# Redesigning a nanobody against a DUF4440 protein

Our target was a DUF4440 domain-containing protein from Micrococcales.

Target sequence: MAGDVAELDSILADEFTLTHMTGYVQSKAEWLDAIDTGQMQYHRMETMEATINTEGTTPGLTARTLTDATIWGSRATWRLTLRSWFEPHEDEWVITRTVASTW

Starting nanobody, numbered sequentially along the chain like the target: QVQLVESGGGLVQPGGSLRLSCAASGFTSSIDLFNWYRQVPGQGLEWVTSIFITGETKYADSVKGRFTVSRDNPKSTVSLQMNSLKPEDTGVYYCMAINESFIPHFHWGQGTQVTVSS

Backbone model:
């Protein structure tokens, strides 16, 4: 199971935010700390569908996922649509924002 | 360092065939989904086909029955067999991978040119 905070740190912009299904906007530091302390434990993720949006200057990715995770004490397979936006950084893309909803 | 390298493009006459390949390296987790996209000159990026880690496949209507995607999970390689090629299939074909991770993250290859012309 991928749980490497260092890997996430490398693919996320410093100003990255994660908007949860509840509407709560979590900063990069808050999210990585929640993973590191075990408040959010990601057991398995499967991508069921993904669509790239290349309009404008900021590419986006919308992915429908099945995420087996324990989030604040509740373990479930979460059906999440993750909309992410990217910016170039050196020779790679980094994620600047992800918004979660259900599907 | 994550890399995707496409190969197999070239010039082919209408009705011909080509087989594209994409080799992935540097991934620390499984690749959930390989996609092929194409960039037609003067148009946006068009999704062509997807193949999931399970082997399930999906195709754009414009290529159904002519294109076949396959993957070799141990080798982290995806292939696209293109038959009955048409001039409108001309474009740069890109391999895109989405790895199994906390947040789906895309990785693109540099592309391989396919030209279908008399």
């Amino acid at each position: 199971m991928a749980g490497d905070v260092a890997e996430l740190d490398s693919i996320l912009a410093d100003e990255f935010t994660l908007t949860h299904m509840t509407g709560y906007v979590q900063s990069k530091a808050e999210w990585l700390d929640a993973i590191d302390t075990g408040q959010m434990q990601y057991h398995r993720m499967e991508t069921m569908e993904a669509t790239i949006n290349t309009e404008g200057t900021t590419p986006g990715l919308t992915a429908r996922t099945l995420t087996d995770a324990t989030i604040w004490g509740s373990r479930a397979t979460w059906r999440l649509t993750l909309r992410s936006w990217f910016e170039p950084h050196e020779d790679e893309w980094v994620i600047t924002r992800t918004v979660a909803s259900t599907w | 360092q994550v890399q995707l390298v496409e190969s197999g493009g070239g010039l082919v006459q209408p009705g011909g065939s080509l087989r594209l390949s994409c080799a992935a390296s540097g991934f620390t987790s499984s690749i959930d989904l390989f996609n092929w996209y194409r960039q037609v000159p003067g148009q946006g990026l068009e999704w062509v086909t997807s193949i999931f880690i399970t082997g399930e496949t999906k195709y754009a209507d414009s290529v159904k029955g002519r294109f076949t995607v396959s993957r070799d999970n141990p080798k982290s390689t995806v292939s696209l067999q293109m038959n009955s090629l048409k001039p409108e299939d001309t474009g740069v074909y890109y391999c895109m991978a989405i790895n199994e991770s906390f947040i789906p993250h895309f990785h693109w290859g540099q592309g391989t040119q396919v030209t279908v012309s008399s």

Every structure and outcome here was predicted by computer, and none was measured.

## Round 1: F52->W, I98->D, P104->I

We began with swaps in the nanobody's CDR2 (F52->W) and CDR3 (I98->D, P104->I). The starting design had no reliable placement on the target, so the old contacts were unknown. The variant ranked worse. It could not be placed either, leaving no structural explanation, and the start remained the incumbent, our best design so far.

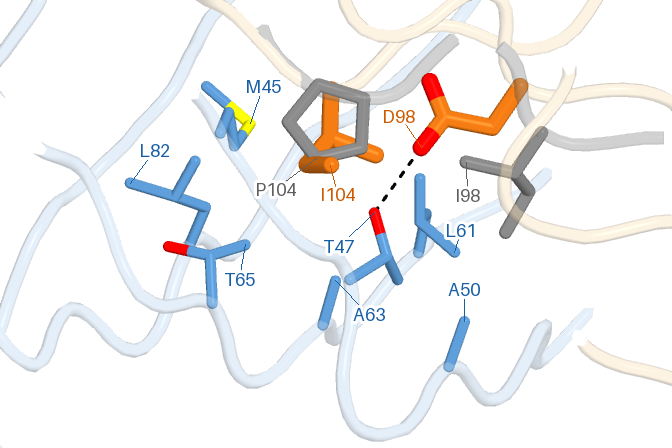
P104->I and I98->D with target M45, L61, A63 and T65; close-ups show old side chains in gray, new ones in orange and target residues in blue. Throughout, dashed lines are the polar contacts of just the one model drawn; the text follows the consensus of the predictions, so the two can differ.

## Round 2: D32->N, F102->Y, H105->N

Next came D32->N in CDR1, with F102->Y and H105->N in CDR3, again without known contacts. Computed binding stayed about level, and the start was retained. This variant did settle into a pose: Y102 lay against target residues including L8, W31 and Y42, N32 hydrogen-bonded to the target's T47 backbone, and N105 grazed target I11 and L61.

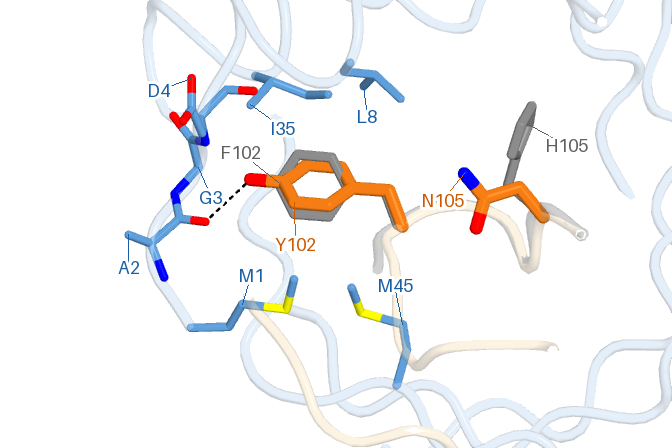
F102->Y and H105->N with target M1, A2, G3, L8 and I35.

## Round 3: P104->S

P104->S alone put a small polar residue into CDR3 of the unplaced starting design. Computed binding went down, and the swap was dropped. No dependable pose emerged, though losing proline's ring may have loosened the loop.

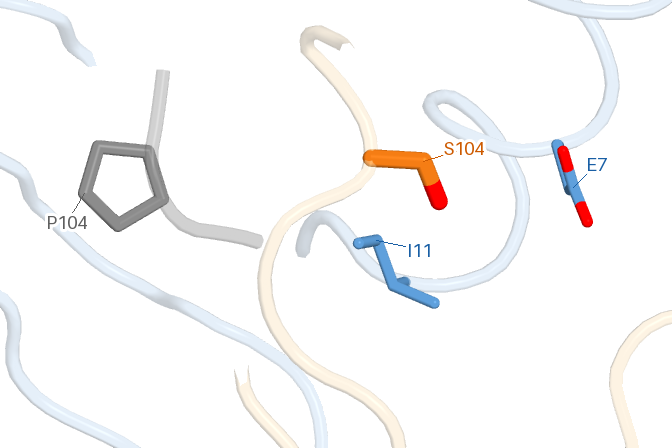
P104->S with target E7 and I11, the old binder overlaid on the new pose.

## Round 4: F106->W

F106->W enlarged an aromatic CDR3 residue whose contacts were likewise unknown. The modelled interface improved greatly, giving us a new incumbent. W106 nestled against target I52, P59, G60, L61, F86 and W93. The broader indole ring probably covered enough of this greasy patch to anchor the loop.

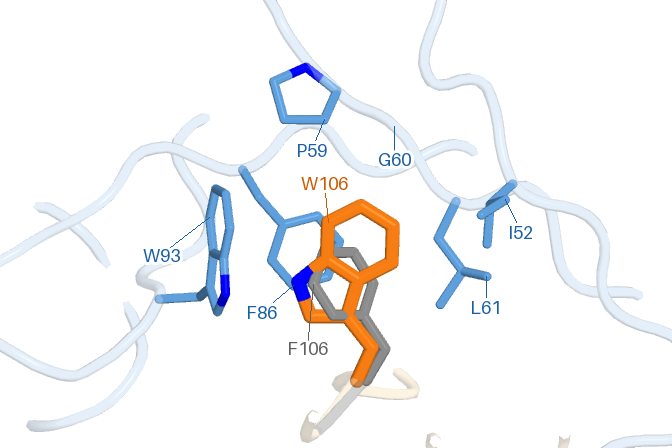
F106->W with target I52, P59, G60, L61, F86 and W93.

## Round 5: I98->V

In the new incumbent, I98 rested on target L61, and I98->V shortened it by one carbon. Computed binding fell sharply, so isoleucine stayed. The pose became uncertain, suggesting that the extra reach supported a patch shared with the nanobody's W106.

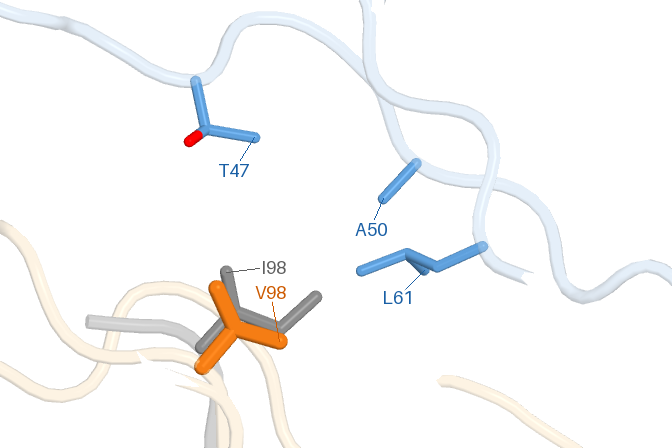
I98->V with target T47, A50 and L61.

## Round 6: F102->A

What about F102, which leaned on target W31 and Y42? F102->A removed its ring. The design ranked far worse and was discarded. It had no trustworthy pose, and a lone methyl group was presumably too little to engage those aromatics.

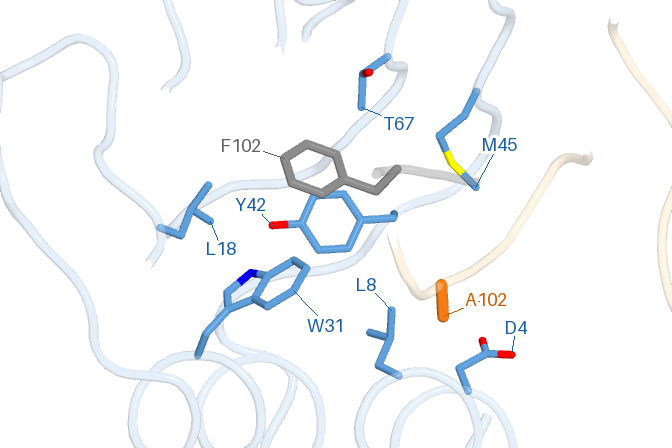
F102->A overlaid on the earlier pose, with target L8, W31 and Y42.

## Round 7: P104->V

P104 sat against target A63 and T65, and P104->V offered a nonpolar residue of similar size. The modelled interface deteriorated badly, and we kept proline. Valine left the placement unresolved. Since serine had also fared poorly, proline's backbone constraint seemed to matter more than greasiness alone.

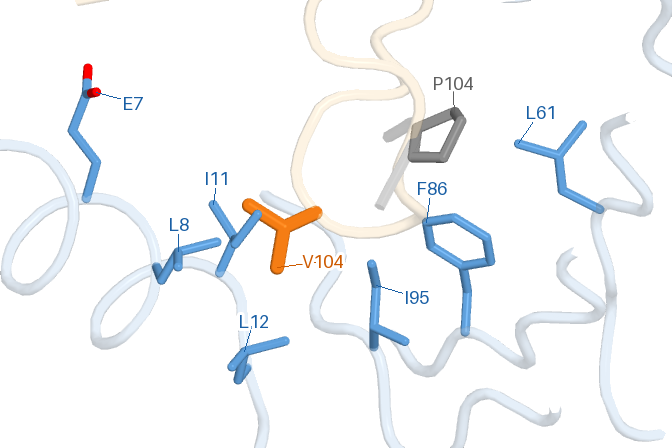
P104->V overlaid on the earlier pose, with target I11, L61, F86 and I95.

## Round 8: S101->D

S101->D added a negative charge at a CDR3 position that only brushed target M45. Computed binding dropped steeply, leaving the incumbent in place. The variant could not be positioned reliably; repulsion from the target's acidic D4 and E7 was one plausible cause.

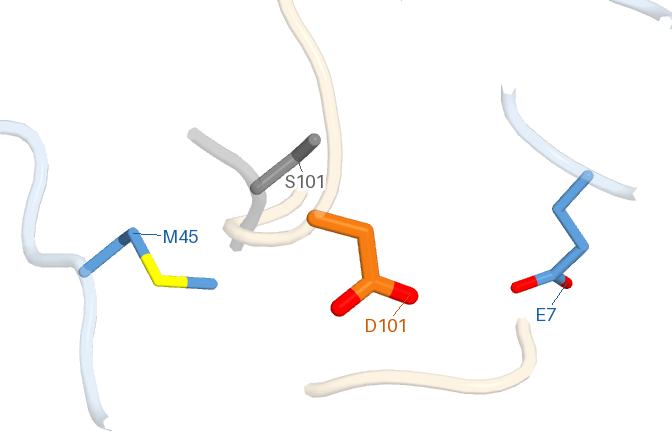
S101->D overlaid on the earlier pose, with target E7 and M45.

## Round 9: S101->N, H105->Y

S101->N revisited that light contact with target M45. With it came H105->Y, where histidine touched target I11, F86, W93 and I95 and hydrogen-bonded to the W93 backbone. The pair ranked far better and was carried forward.

Y105 kept the same partners, perhaps filling the space more fully, while N101 hydrogen-bonded to the target's D4 backbone. The nanobody's E100 took over from its D32 in bonding to target T47. Neither swap could claim the gain alone.

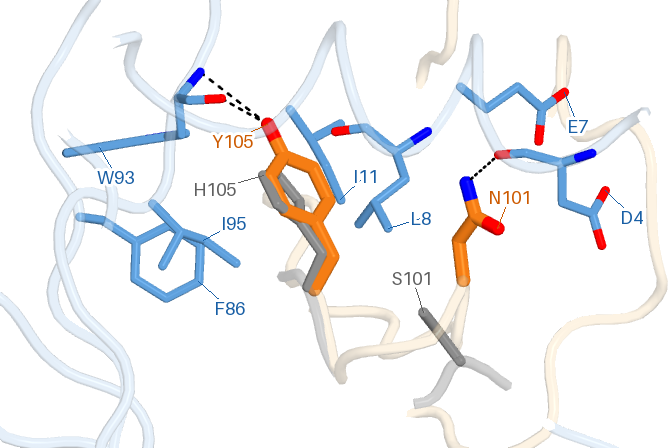
H105->Y and S101->N with target D4, I11, F86, W93 and I95.

## Round 10: N101->T

N101->T replaced the residue bonded to the target's D4 backbone. Computed binding went down, so asparagine remained. T101 merely skimmed target E7 and M45, and the nanobody's E100 lost its bonds to target T47 as D32 returned there. The shorter threonine probably could not reach D4.

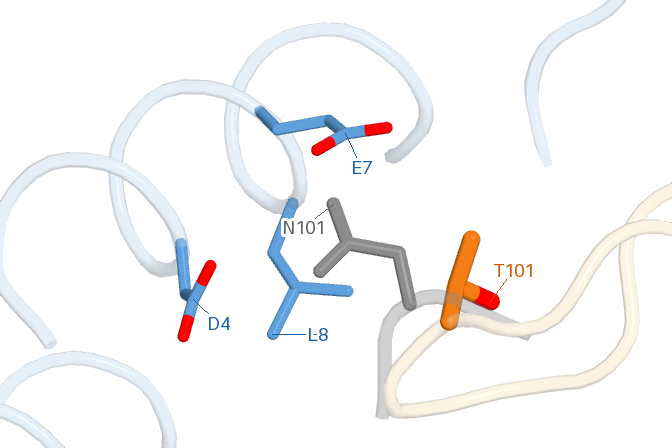
N101->T with target D4, E7 and L8.

## Round 11: F102->R

By now F102 touched target M1, D4, L8, W31, I35 and Y42. F102->R made it long and positively charged. The modelled interface deteriorated severely, and the swap was rejected. No firm pose survived, likely because a charge suited this largely hydrophobic site poorly.

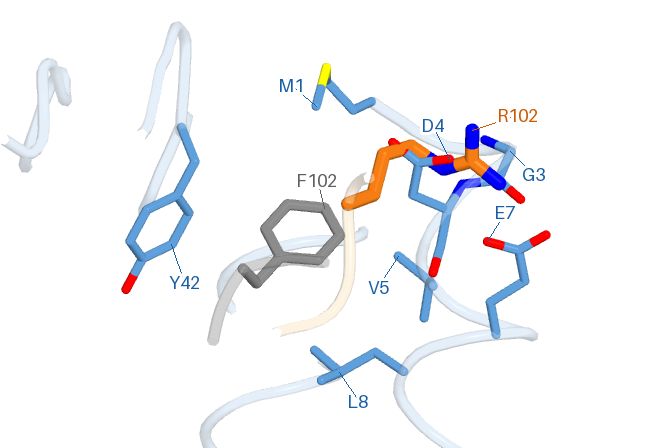
F102->R overlaid on the earlier pose, with target M1, D4, L8 and Y42.

## Round 12: L33->V, N101->T, F102->P

L33->V trimmed a CDR1 residue that grazed target T47 and A50. It came with N101->T, at the bond to target D4, and F102->P, at the broad contact around target W31. Computed binding went up, and all three entered the incumbent.

P102 held on to target L8, W31 and Y42, while V33 and T101 made only glancing contacts. The nanobody's T28 gained a hydrogen bond to target E7, and D32 again replaced E100 at target T47. Threonine alone had been unfavorable, so its companions apparently compensated, possibly through proline stiffening the loop.

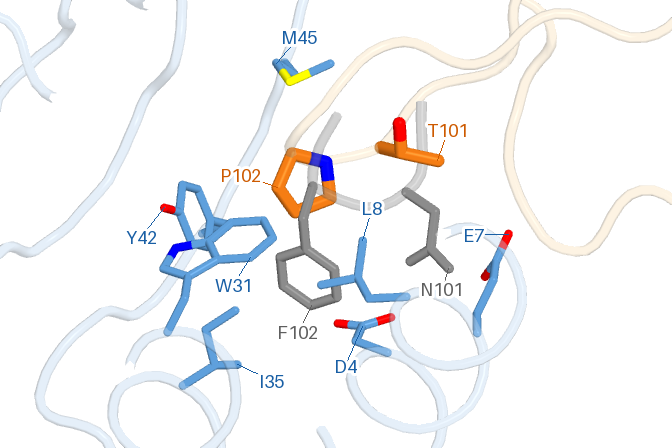
F102->P and N101->T with target D4, E7, L8, W31 and Y42.

## Round 13: V33->T

V33 hardly touched target T47, and V33->T added a hydroxyl with little change in shape. The ranking was essentially unchanged, so valine stayed. T33 made the same faint contact, consistent with a peripheral position.

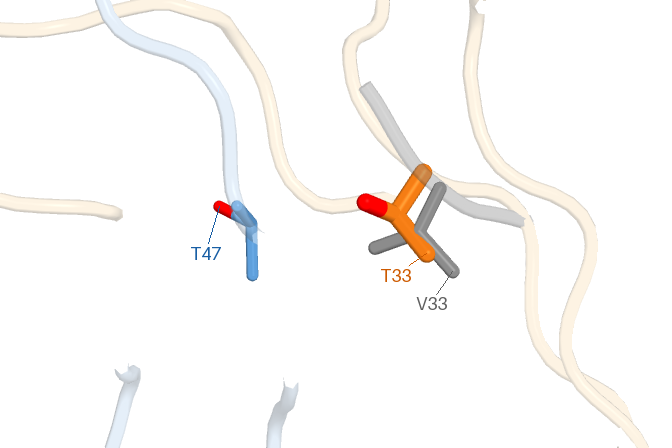
V33->T with target T47.

## Round 14: N99->R

N99->R lengthened a CDR3 residue at the fringe of target E7. Computed binding held about steady, and the incumbent stood. R99 did pack against E7 and form a salt bridge, but the cost of shedding water may have offset that attraction.

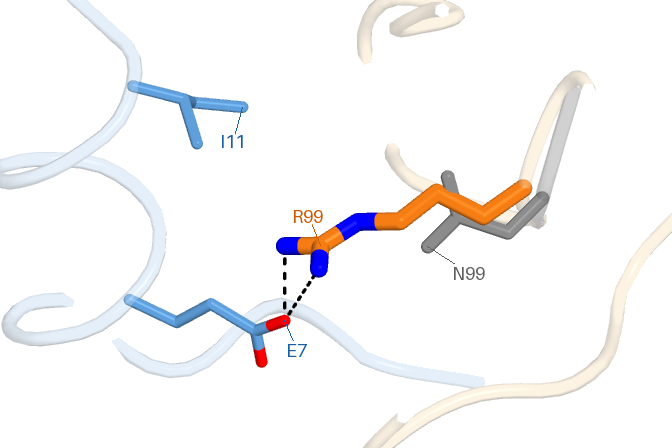
N99->R with target E7 and I11.

## Round 15: T28->L, F52->G, Y105->R

This round touched every CDR. T28->L removed a hydroxyl from the residue bonded to target E7, F52->G stripped a ring from target T47, M48 and E49, and Y105->R changed the aromatic beside target F86 and W93. The design ranked far worse and was set aside. With its pose unresolved, the blame could not be divided.

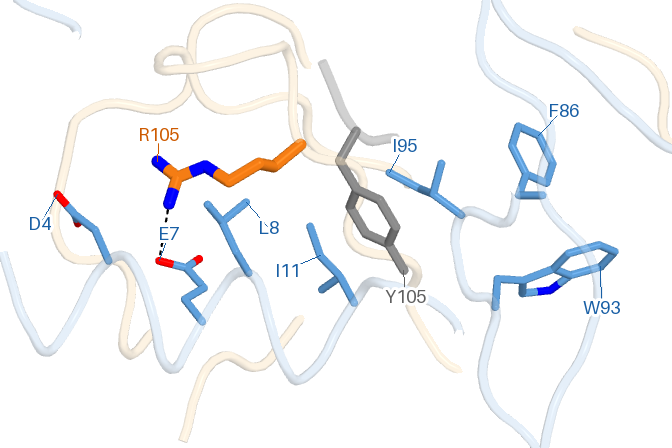
Y105->R with target I11, F86, W93 and I95.

## Round 16: P104->Y

P104 now contacted target A63, T65 and L82, and P104->Y introduced a bulky aromatic. Computed binding plunged, and proline stayed. The variant had no secure placement. Crowding was possible, but the lost backbone constraint would also account for serine and valine.

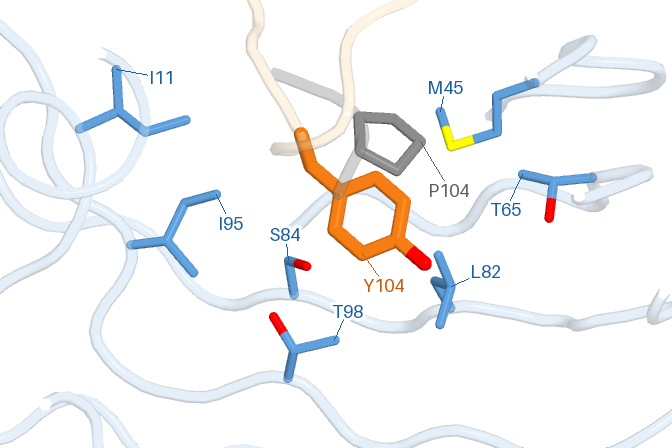
P104->Y overlaid on the earlier pose, with target T65, L82 and S84.

## Round 17: F52->R, K58->F, Y105->L

In CDR2, F52->R altered the ring on target T47, M48 and E49, and K58->F a lysine just reaching M48 and E49. Y105->L replaced the residue bonded to the target's W93 backbone. The modelled interface deteriorated greatly, and none was kept.

R52 formed a salt bridge with target E46 but packed only on M48, and F58 found no lasting partner. L105 lost both the packing and the bond with target W93. Either aromatic loss could have contributed.

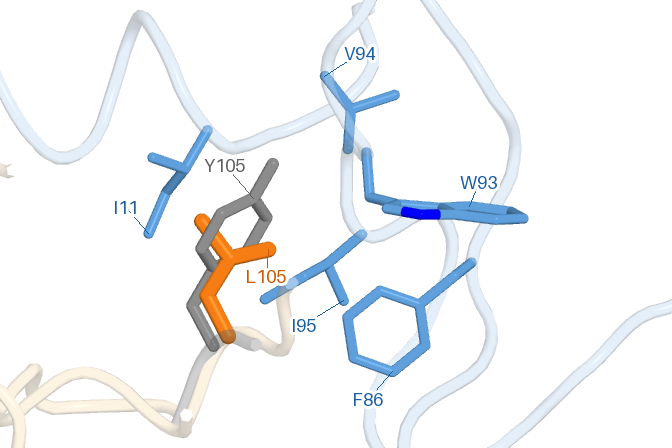
Y105->L with target I11, F86, W93 and I95.

## Round 18: P102->L, Y105->R

P102->L changed the residue on target L8, W31 and Y42, while Y105->R changed the one on target I11, F86, W93 and I95. The pair ranked far worse, and the incumbent held.

L102 kept proline's partners. R105 retained the backbone bond and gained a salt bridge with target E92, but stopped packing on W93. The nanobody's P104 and W106 also lost target L82 and L61, respectively. A looser loop or the missing aromatic ring might have been responsible.

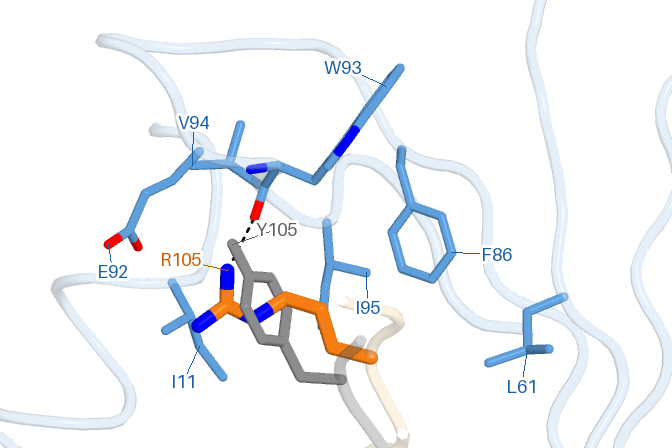
Y105->R with target I11, F86, E92, W93 and I95.

## What the predictions favor

The overall best came from round 12 and carried L33->V, S101->T, F102->P, H105->Y and F106->W. It ranked far better than the start, with a confidently modelled interface.

Final nanobody: QVQLVESGGGLVQPGGSLRLSCAASGFTSSIDVFNWYRQVPGQGLEWVTSIFITGETKYADSVKGRFTVSRDNPKSTVSLQMNSLKPEDTGVYYCMAINETPIPYWHWGQGTQVTVSS

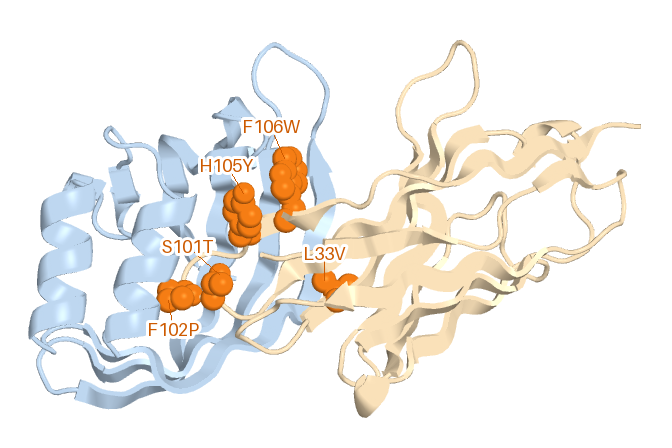
The final complex, with the target in pale blue, the nanobody in pale orange and side chains that differ from the start as orange spheres.

The predictions favored a hydrophobic CDR3 at the center of the interface. Its clearest anchor was tryptophan at 106, against target I52, L61, F86 and W93, with isoleucine at 98 also reaching L61. Position 105 did best with an aromatic, tyrosine in the final design, that both packed on target W93 and bonded to its backbone. Proline was preferred at 104, and a ring, phenylalanine or proline, suited 102 against target L8, W31 and Y42.

Around that core, the nanobody's I103 packed on target F16, W31 and T98, its F52 on T47 through E49, and its framework Y37 and W108 on I52. Nanobody T28, D32 and E100 supplied hydrogen bonds to target E7, T47 and M45, respectively, although none of these supporting positions was tested alone.

The predictions argued against shortening 98, an acid at 101, alanine or arginine at 102, and replacing P104. New salt bridges never accompanied a gain in computed binding, so the models favored preserving close nonpolar packing and loop shape over adding charge.